# Tuning a nanobody against a fission yeast nuclease-like domain

The target is the TNase-like domain of Staphylococcal nuclease domain-containing protein 1 from *Schizosaccharomyces pombe*, and the binder is a 117-residue nanobody.

Target sequence: RKLSVIIENVISGSRFRCFCPKENCYFMFACAGIRTPRTARNDQEKGEPFAEESLSLAKSLLQHDAQVEILSVDNNGCFLGDIYVNHDTNFALKLLSQGLAWCQGYASQSNVQYSQYHDTEAAAKEQKVGMWHD

Starting nanobody: EVQLVESGGGLVQPGGSLTLSCAASGFTFSRYIMAWYRQAPGKKRELVAYIMVRGNTGYMKSVKGRFTISRDNAKNSVYLQMNSLRAEDTAVYYCAAPIIEDNALYWGQGTLVTVSS

Computed backbone of the complex, before any changes:
Amino acid sequence: RKLSVIIENVISGSRFRCFCPKENCYFMFACAGIRTPRTARNDQEKGEPFAEESLSLAKSLLQHDAQVEILSVDNNGCFLGDIYVNHDTNFALKLLSQGLAWCQGYASQSNVQYSQYHDTEAAAKEQKVGMWHD
Amino acid sequence: EVQLVESGGGLVQPGGSLTLSCAASGFTFSRYIMAWYRQAPGKKRELVAYIMVRGNTGYMKSVKGRFTISRDNAKNSVYLQMNSLRAEDTAVYYCAAPIIEDNALYWGQGTLVTVSS
């Protein structure tokens, strides 16, 4: 079941702090089945290539309505699942299509949505977009 | 100190029912999402159900329609009613509290549910 949320803060290209008005609560949320490049933690390390691009795309969701479907919770108490913006746009697929994320975890399952994630990543690789430009 | 204590596990026949309980302390229970996880032998721990502050719930597909999560804020307790139990429901069941201020997921010690003839 989808929950209506507001994106209150963006932690990375795929990780958010959400507010659910109907439940009057905050929670951390991350896109299941993908990873985005990691940003630098301090001035003495560099983030992964395209980390800032992924983060910038995710920041476009700030203060906007979204819908989430919770599939799991990780060991740090962050909910994992799917986030939909602009009504029906799966944000993980948007990241994958732009070469700003890659498949990991449950995306390797034999679920229809998992297959779509892999196909989208493959198309981004073929078109050499984002991190796949080489 | 956050404490979660599960109870109500046991041996039950296929098609049977059990109610699990979790007593919580050490935090303001009524302000937090609560969840049940389970871990079958040799498997990763998985989310079974969650219940939000005002009662919105979610379930994994394999238990939807058979399991019901509920909470009683006056008793600082969360429950899992398990009906139509199957052998594949055999697992240790854990009560969990995701506490965002601590950036942590707190766990109980678990209660064993065995579904067997």
């Amino acid at each position: 079941r989808k929950l209506s949320v507001i994106i209150e803060n963006v932690i990375s290209g795929s990780r958010f702090r959400c507010f659910c008005p109907k439940e009057n609560c905050y929670f951390m949320f991350a896109c299941a089945g993908i990873r985005t490049p990691r940003t630098a933690r301090n001035d003495q390390e560099k983030g992964e290539p395209f980390a800032e691009e992924s983060l910038s795309l995710a920041k476009s969701l700030l203060q906007h309505d979204a819908q989430v479907e919770i599939l799991s919770v990780d060991n740090n108490g962050c909910f994992l699942g799917d986030i939909y913006v602009n009504h029906d746009t799966n944000f993980a697929l948007k990241l994958l299509s732009q070469g700003l994320a890659w498949c990991q975890g449950y995306a390797s399952q034999s679920n229809v949505q998992y297959s779509q994630y892999h196909d989208t990543e493959a198309a981004a690789k073929e078109q050499k977009v984002g991190m796949w430009h080489d | 100190e956050v404490q979660l204590v599960e109870s109500g596990g046991g041996l039950v026949q296929p098609g049977g029912s059990l109610t699990l309980s979790c007593a919580a302390s050490g935090f303001t229970f009524s302000r937090y999402i609560m969840a049940w996880y389970r871990q079958a032998p040799g498997k990763k721990r998985e989310l079974v159900a969650y219940i939000m502050v005002r009662g919105n719930t979610g379930y994994m597909k394999s238990v939807k329609g058979r399991f019901t999560i509920s909470r009683d804020n006056a008793k600082n307790s969360v429950y899992l009613q398990m009906n139509s139990l199957r052998a594949e429901d055999t697992a240790v069941y854990y009560c969990a509290a995701p506490i965002i201020e601590d950036n942590a997921l707190y766990w109980g010690q678990g209660t064993l549910v065995t579904v067997s003839s």

Residues are numbered sequentially along each chain, without an antibody numbering scheme. Every structure and effect here comes from computational prediction, and nothing has been measured.

The starting design uses all three binding loops. In CDR1, Ile33 rests on target Cys25, Phe27 and Phe79. CDR2 gathers backbone hydrogen bonds around target Glu23 and sets Met52 against target Leu3 and Phe27. In CDR3, Ile100 lies along target Tyr26 to Met28, while Pro98 and Leu105 meet target Gly77. The framework joins in, with Tyr37 and Leu47 on the target strand carrying Ser72 and Val73.

Each mutant is built on, and compared with, the best design so far, called the baseline.

## Leu105Gly

When Leu105Gly is applied in CDR3, predicted binding stays about the same. Leucine packs against target Val73, Asn75 and Gly77, whereas glycine makes no lasting contact. The nanobody shifts, and its Arg31 and Tyr32 reach target Asn24 and Tyr26, which may offset the loss. The starting design remains the baseline.

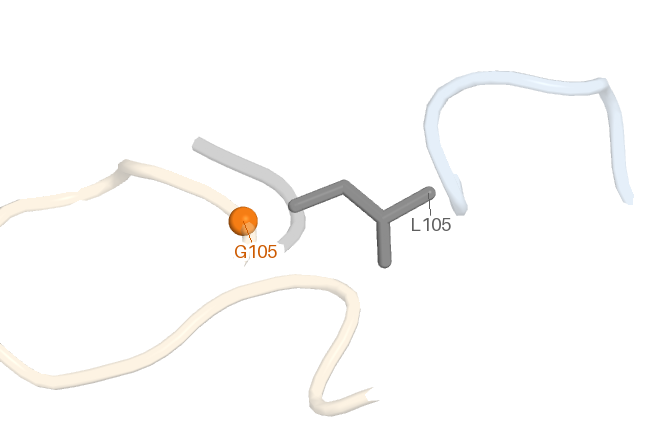
Leu105Gly with the old binder laid onto the new pose, the old side chain gray and the new orange; target residues, blue in close-ups, are too distant to appear here. Only one of the repeated predictions is pictured each time, with dashes for its possible hydrogen bonds; the text follows the consensus of the predictions, so the two can differ.

## Met52His

Predicted binding after Met52His is far weaker. This CDR2 methionine nestles among target Leu3, Cys20, Glu23 and Phe27, and with histidine the nanobody has no reliable placement. A rigid, polar ring is probably a poor substitute for a flexible chain on this largely greasy patch.

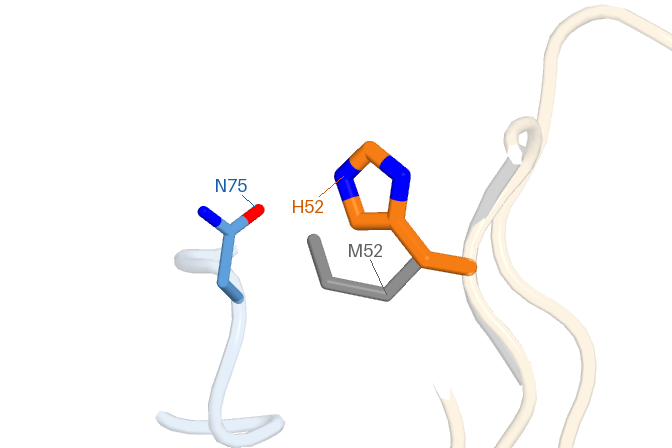
Met52His with target Asn75, the old binder laid onto the new pose.

## Leu105Glu

Introducing Leu105Glu sharply lowers the nanobody's predicted affinity. The pose becomes too uncertain to read new contacts from. One plausible cause is that glutamate brings a charge, which is costly to shield from water, to the spot where leucine covers target Val73 and Gly77.

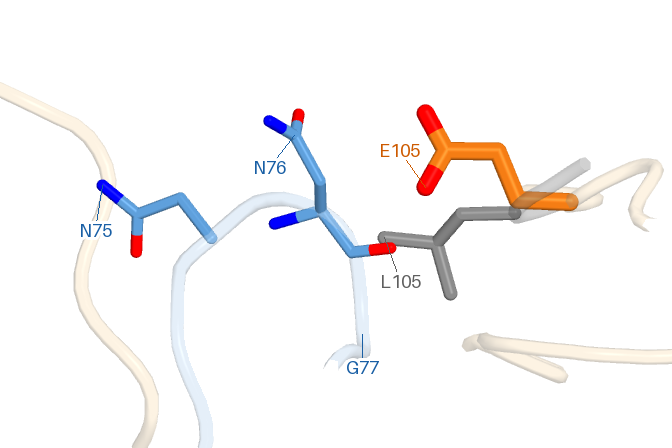
Leu105Glu with target Asn75, Asn76 and Gly77, the old binder laid onto the new pose.

## Leu105Ser

Following Leu105Ser, modelled binding is greatly reduced, again without a dependable pose. Serine is neutral, so charge cannot be the whole story, and glycine gives up leucine's bulk at no apparent cost. The site may disfavor polar side chains, with glycine getting by through its shifted pose.

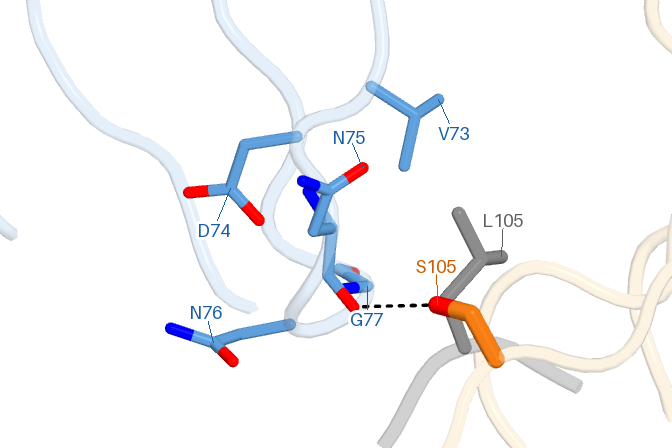
Leu105Ser beside target residues Val73 through Gly77.

## Tyr50Phe

With Tyr50Phe in CDR2, binding is expected to hold roughly steady. Either ring rests on target Ile70, suggesting that the hydroxyl adds little. A few contacts come and go elsewhere, and the baseline keeps tyrosine.

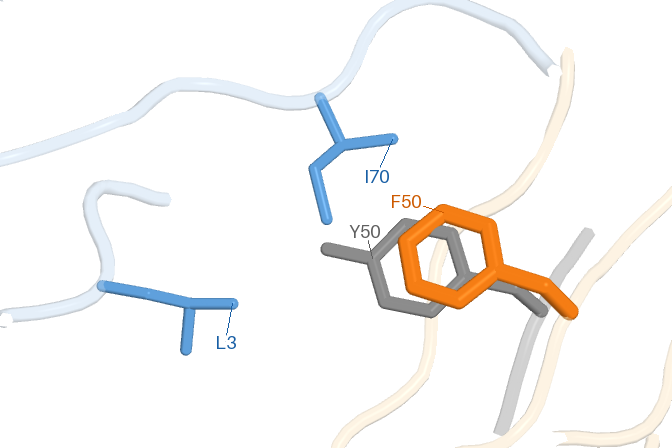
Tyr50Phe with target Leu3 and Ile70.

## Val53Pro

Predicted binding after Val53Pro is stronger. In this CDR2 position, valine makes a backbone hydrogen bond to target Glu23. Proline, which lacks a backbone NH, gives that up and leans on target Cys25, while binder Leu47 and Tyr50 gain contact with target Val73 and Phe79. Its ring may hold the loop in a favorable shape. This mutant becomes the baseline.

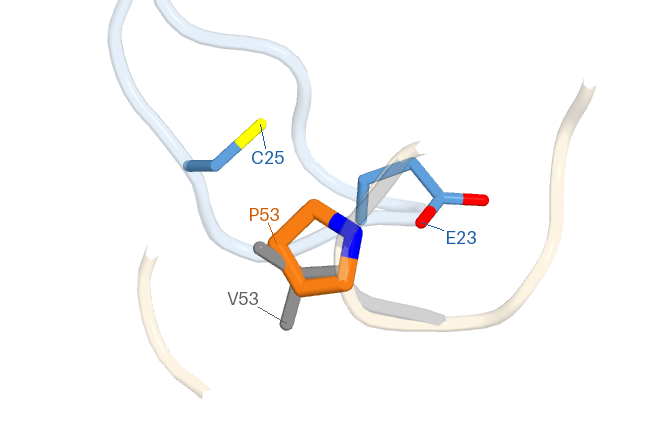
Val53Pro with target Glu23 and Cys25.

## Ala104His

Introducing Ala104His into CDR3 leaves computed affinity about where it was. Alanine only grazes target Asn76, while histidine forms a backbone-to-backbone hydrogen bond with it. That bond does not involve the new ring, and binder Leu47 and Tyr50 lose their recently gained contacts. Alanine stays.

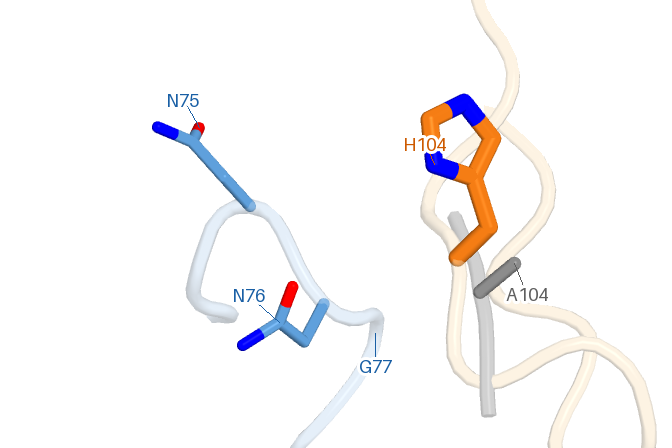
Ala104His with target Asn75, Asn76 and Gly77.

## Gly55Lys

Following Gly55Lys, predicted binding is essentially unaltered. The CDR2 glycine's backbone hydrogen bond to target Glu23 gives way to a glancing contact. Despite their opposite charges, lysine and Glu23 form no steady salt bridge, and the mutation is not kept.

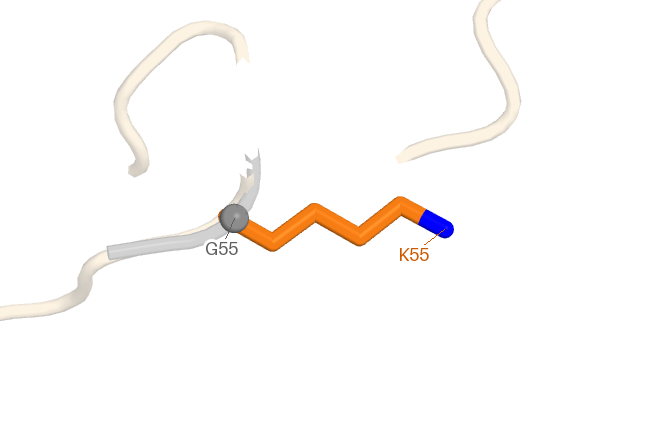
Gly55Lys, with no target residue near enough to be drawn.

## Ala104Glu

When Ala104Glu is applied, modelled binding hardly moves. Glutamate, like alanine, just brushes target Asn76. The charge that is so costly at neighboring binder position 105 is tolerated here, perhaps because it can stay in water. The baseline is unchanged.

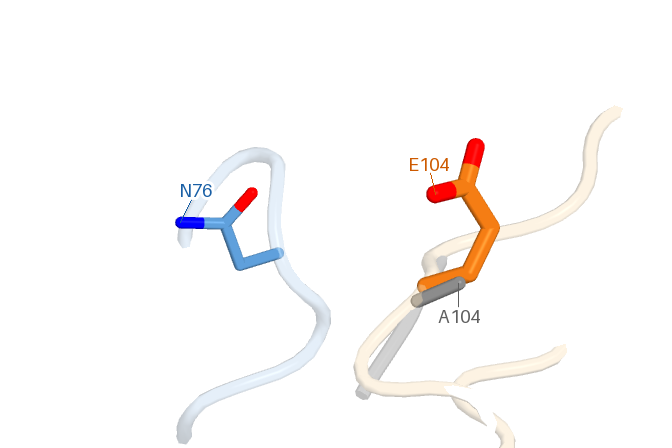
Ala104Glu with target Asn76.

## Ala104Tyr

Binding after Ala104Tyr is predicted to be about the same. Alanine's light touch on target Asn76 disappears, and tyrosine finds no steady partner. Framework residues Tyr37 and Arg45 pick up contacts with target Asn75 for no net benefit, so the baseline retains alanine.

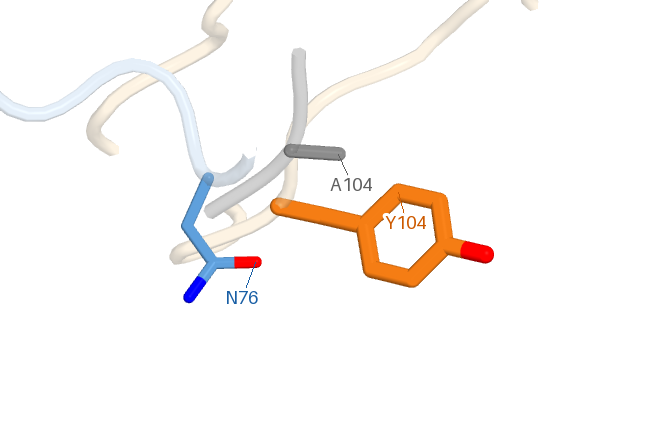
Ala104Tyr with target Asn76.

## Asn56Tyr

Introducing Asn56Tyr into CDR2 raises predicted affinity. Asparagine touches target Leu3 and Glu23, with a hydrogen bond from its backbone to the latter. Tyrosine keeps all of this, then also packs against target Arg1 and hydrogen bonds to its backbone. The longer aromatic side chain probably helps by covering surface that asparagine cannot reach. Tyr56 joins Pro53 in the baseline.

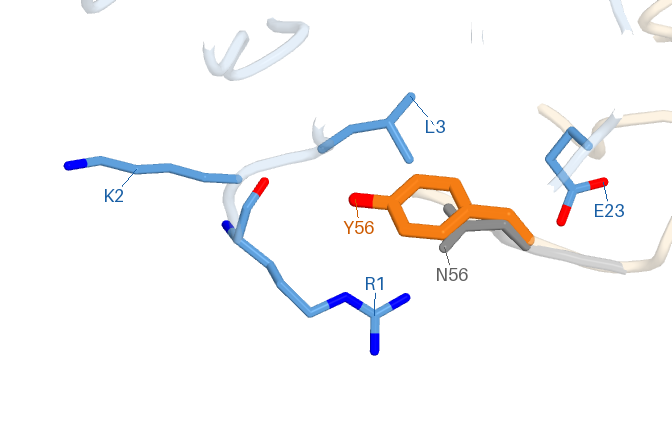
Asn56Tyr with target Arg1, Lys2, Leu3 and Glu23.

## Pro53Arg

Following Pro53Arg, computed binding is little changed. Proline's contact with target Cys25 goes, but arginine restores the backbone hydrogen bond to target Glu23 and adds a bond to the backbone of target Asn24. This looks like an even trade, and proline stays.

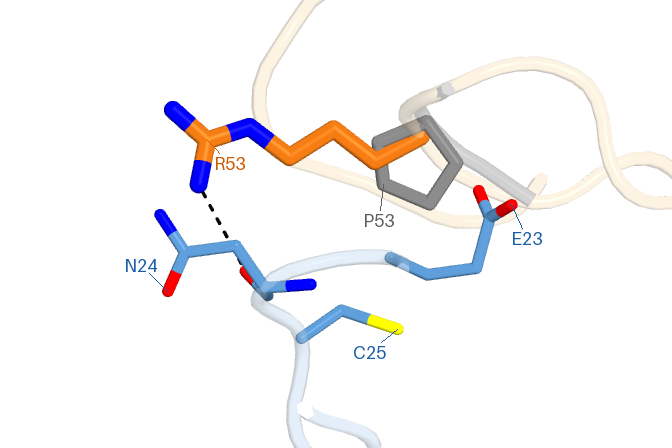
Pro53Arg with target Glu23, Asn24 and Cys25.

## Pro53Val

When Pro53Val restores the starting residue, binding is expected to weaken. Valine keeps the contact with target Cys25 and regains the backbone bond to Glu23, so its own contacts do not explain the drop. Elsewhere, binder Ile33, Tyr56 and Ile100 lose some packing, and binder Lys64 comes near the like-charged target Arg1. Valine may seat the whole nanobody less well, and the baseline keeps proline.

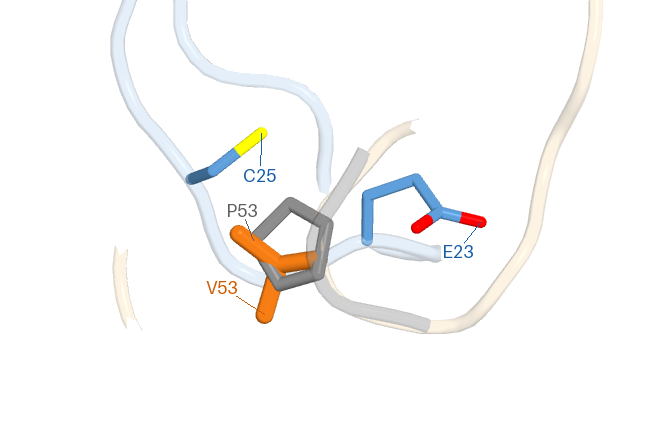
Pro53Val with target Glu23 and Cys25.

## Met52Asn

Modelled binding after Met52Asn is far weaker. Methionine lies against target Leu3, Glu23 and Phe27 in the baseline, whereas the mutant yields no trustworthy pose. Asparagine is shorter and more polar, and together with the histidine result it suggests that this patch needs a long, nonpolar side chain.

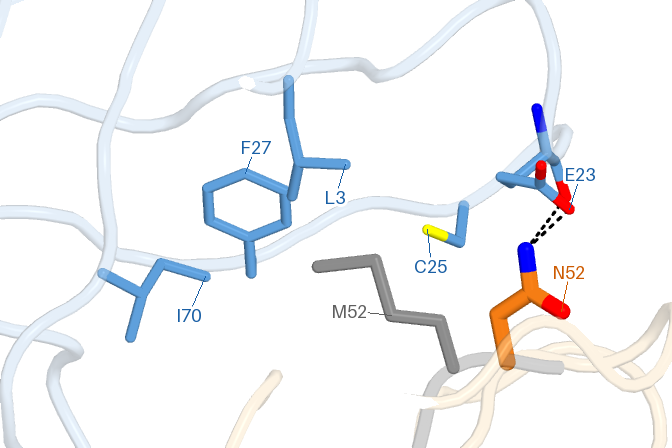
Met52Asn with target Leu3, Glu23, Cys25, Phe27 and Ile70.

## Tyr56Gly

Introducing Tyr56Gly lowers predicted affinity. The backbone hydrogen bond to target Glu23 survives, but the packing against target Arg1, Leu3 and Glu23 vanishes, along with the bond to Arg1. This supports a role for the tyrosine side chain, although glycine may also loosen the loop.

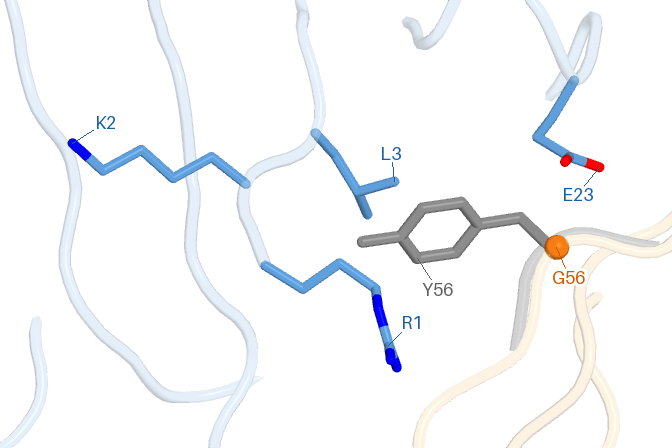
Tyr56Gly with target Arg1, Lys2, Leu3 and Glu23.

## Arg31Ala

Following Arg31Ala in CDR1, predicted binding is probably reduced. Arginine and alanine both merely skim target Cys25, so the local contacts offer no explanation. Farther off, binder Leu105 loses touch with target Asn75 while CDR2 gains hydrogen bonds. The baseline keeps arginine.

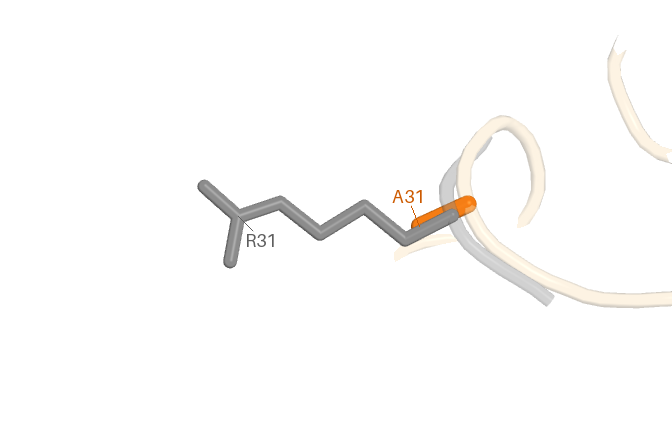
Arg31Ala, with no target residue near enough to be drawn.

## Tyr56Ser

When Tyr56Ser is applied, modelled binding probably weakens. Serine keeps the contacts with target Glu23 and adds a side-chain hydrogen bond to it, but no longer reaches target Arg1 or Leu3. The extra bond seems not to repay the lost coverage, and tyrosine stays.

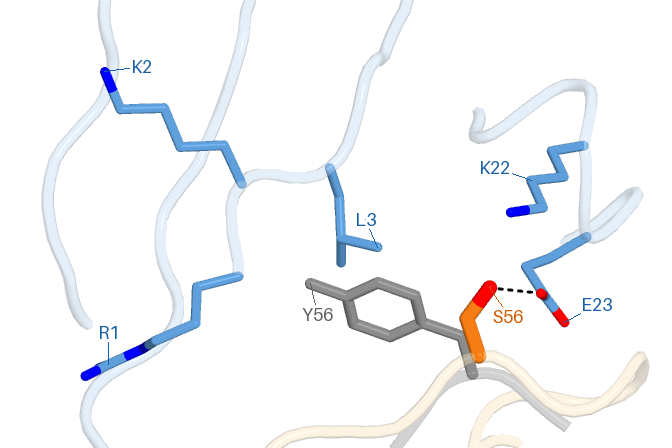
Tyr56Ser with target Arg1, Lys2, Leu3, Lys22 and Glu23.

## Pro98Val

Predicted binding after Pro98Val is stronger. The CDR3 proline touches target Gly77 and Phe79, while valine touches only Gly77, so direct contacts do not account for the gain. Binder Tyr37 and Arg54 form new hydrogen bonds to the backbones of target Asp74 and Lys22, respectively. Removing proline's backbone constraint may let the nanobody settle more comfortably, and this mutant becomes the baseline.

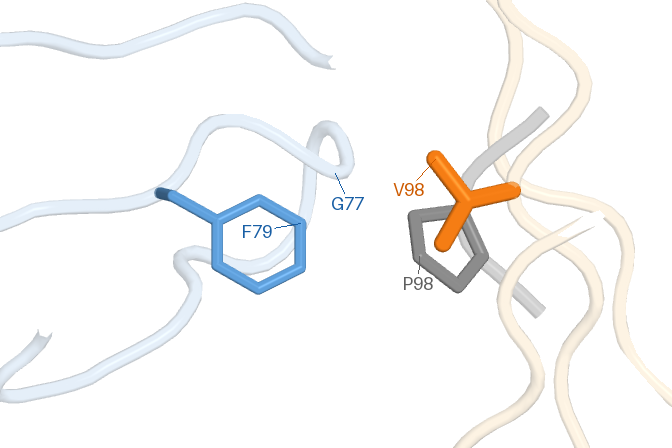
Pro98Val with target Gly77 and Phe79.

## Val53Pro + Asn56Tyr + Pro98Val

The best design in the series carries Val53Pro + Asn56Tyr + Pro98Val. It is predicted to bind far better than the starting nanobody, and its interface is modelled with confidence.

Final sequence: EVQLVESGGGLVQPGGSLTLSCAASGFTFSRYIMAWYRQAPGKKRELVAYIMPRGYTGYMKSVKGRFTISRDNAKNSVYLQMNSLRAEDTAVYYCAAVIIEDNALYWGQGTLVTVSS

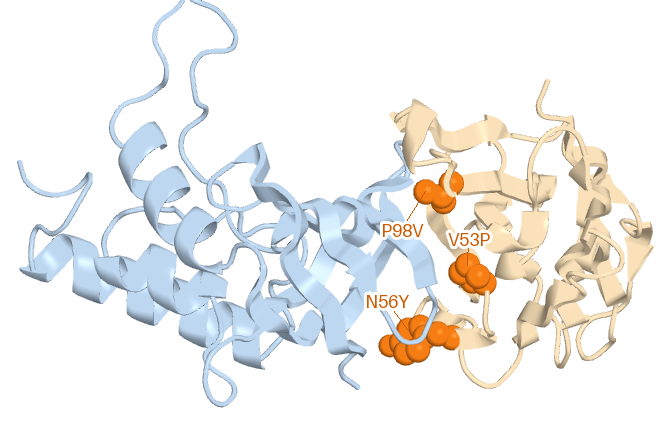
The whole final complex, with the target pale blue, the binder pale orange and the side chains of Val53Pro + Asn56Tyr + Pro98Val as orange spheres.

## What this target wants from a binder

The predictions favor a nonpolar center with backbone hydrogen bonds around it. Binder Ile33, Tyr50, Met52 and Ile100 cover the surface around target Phe27 and Phe79. The CDR2 backbone holds target Glu23, while framework Tyr37, Arg45 and Leu47 line the target from Ser72 to Asn75. Of these side chains, only Tyr50 and Met52 are varied here, so the case for the rest comes from contacts alone.

In the binder's CDR2, the predictions favor methionine at 52 and a large aromatic tyrosine at 56, reaching toward target Arg1 and Leu3. Either tyrosine or phenylalanine serves at 50. Proline does better than valine at 53, with arginine about level with proline, yet valine does better than proline at 98 in CDR3, so loop rigidity seems best judged site by site. Leucine suits 105, where glycine is tolerated with a shifted pose. Position 104 accepts every replacement tried, and 55 accepts lysine, all without gain.

The changes to avoid most are polar replacements for binder Met52 or Leu105, which bring the largest predicted losses. Small residues at 56 are also disfavored, and Arg31 is probably worth keeping.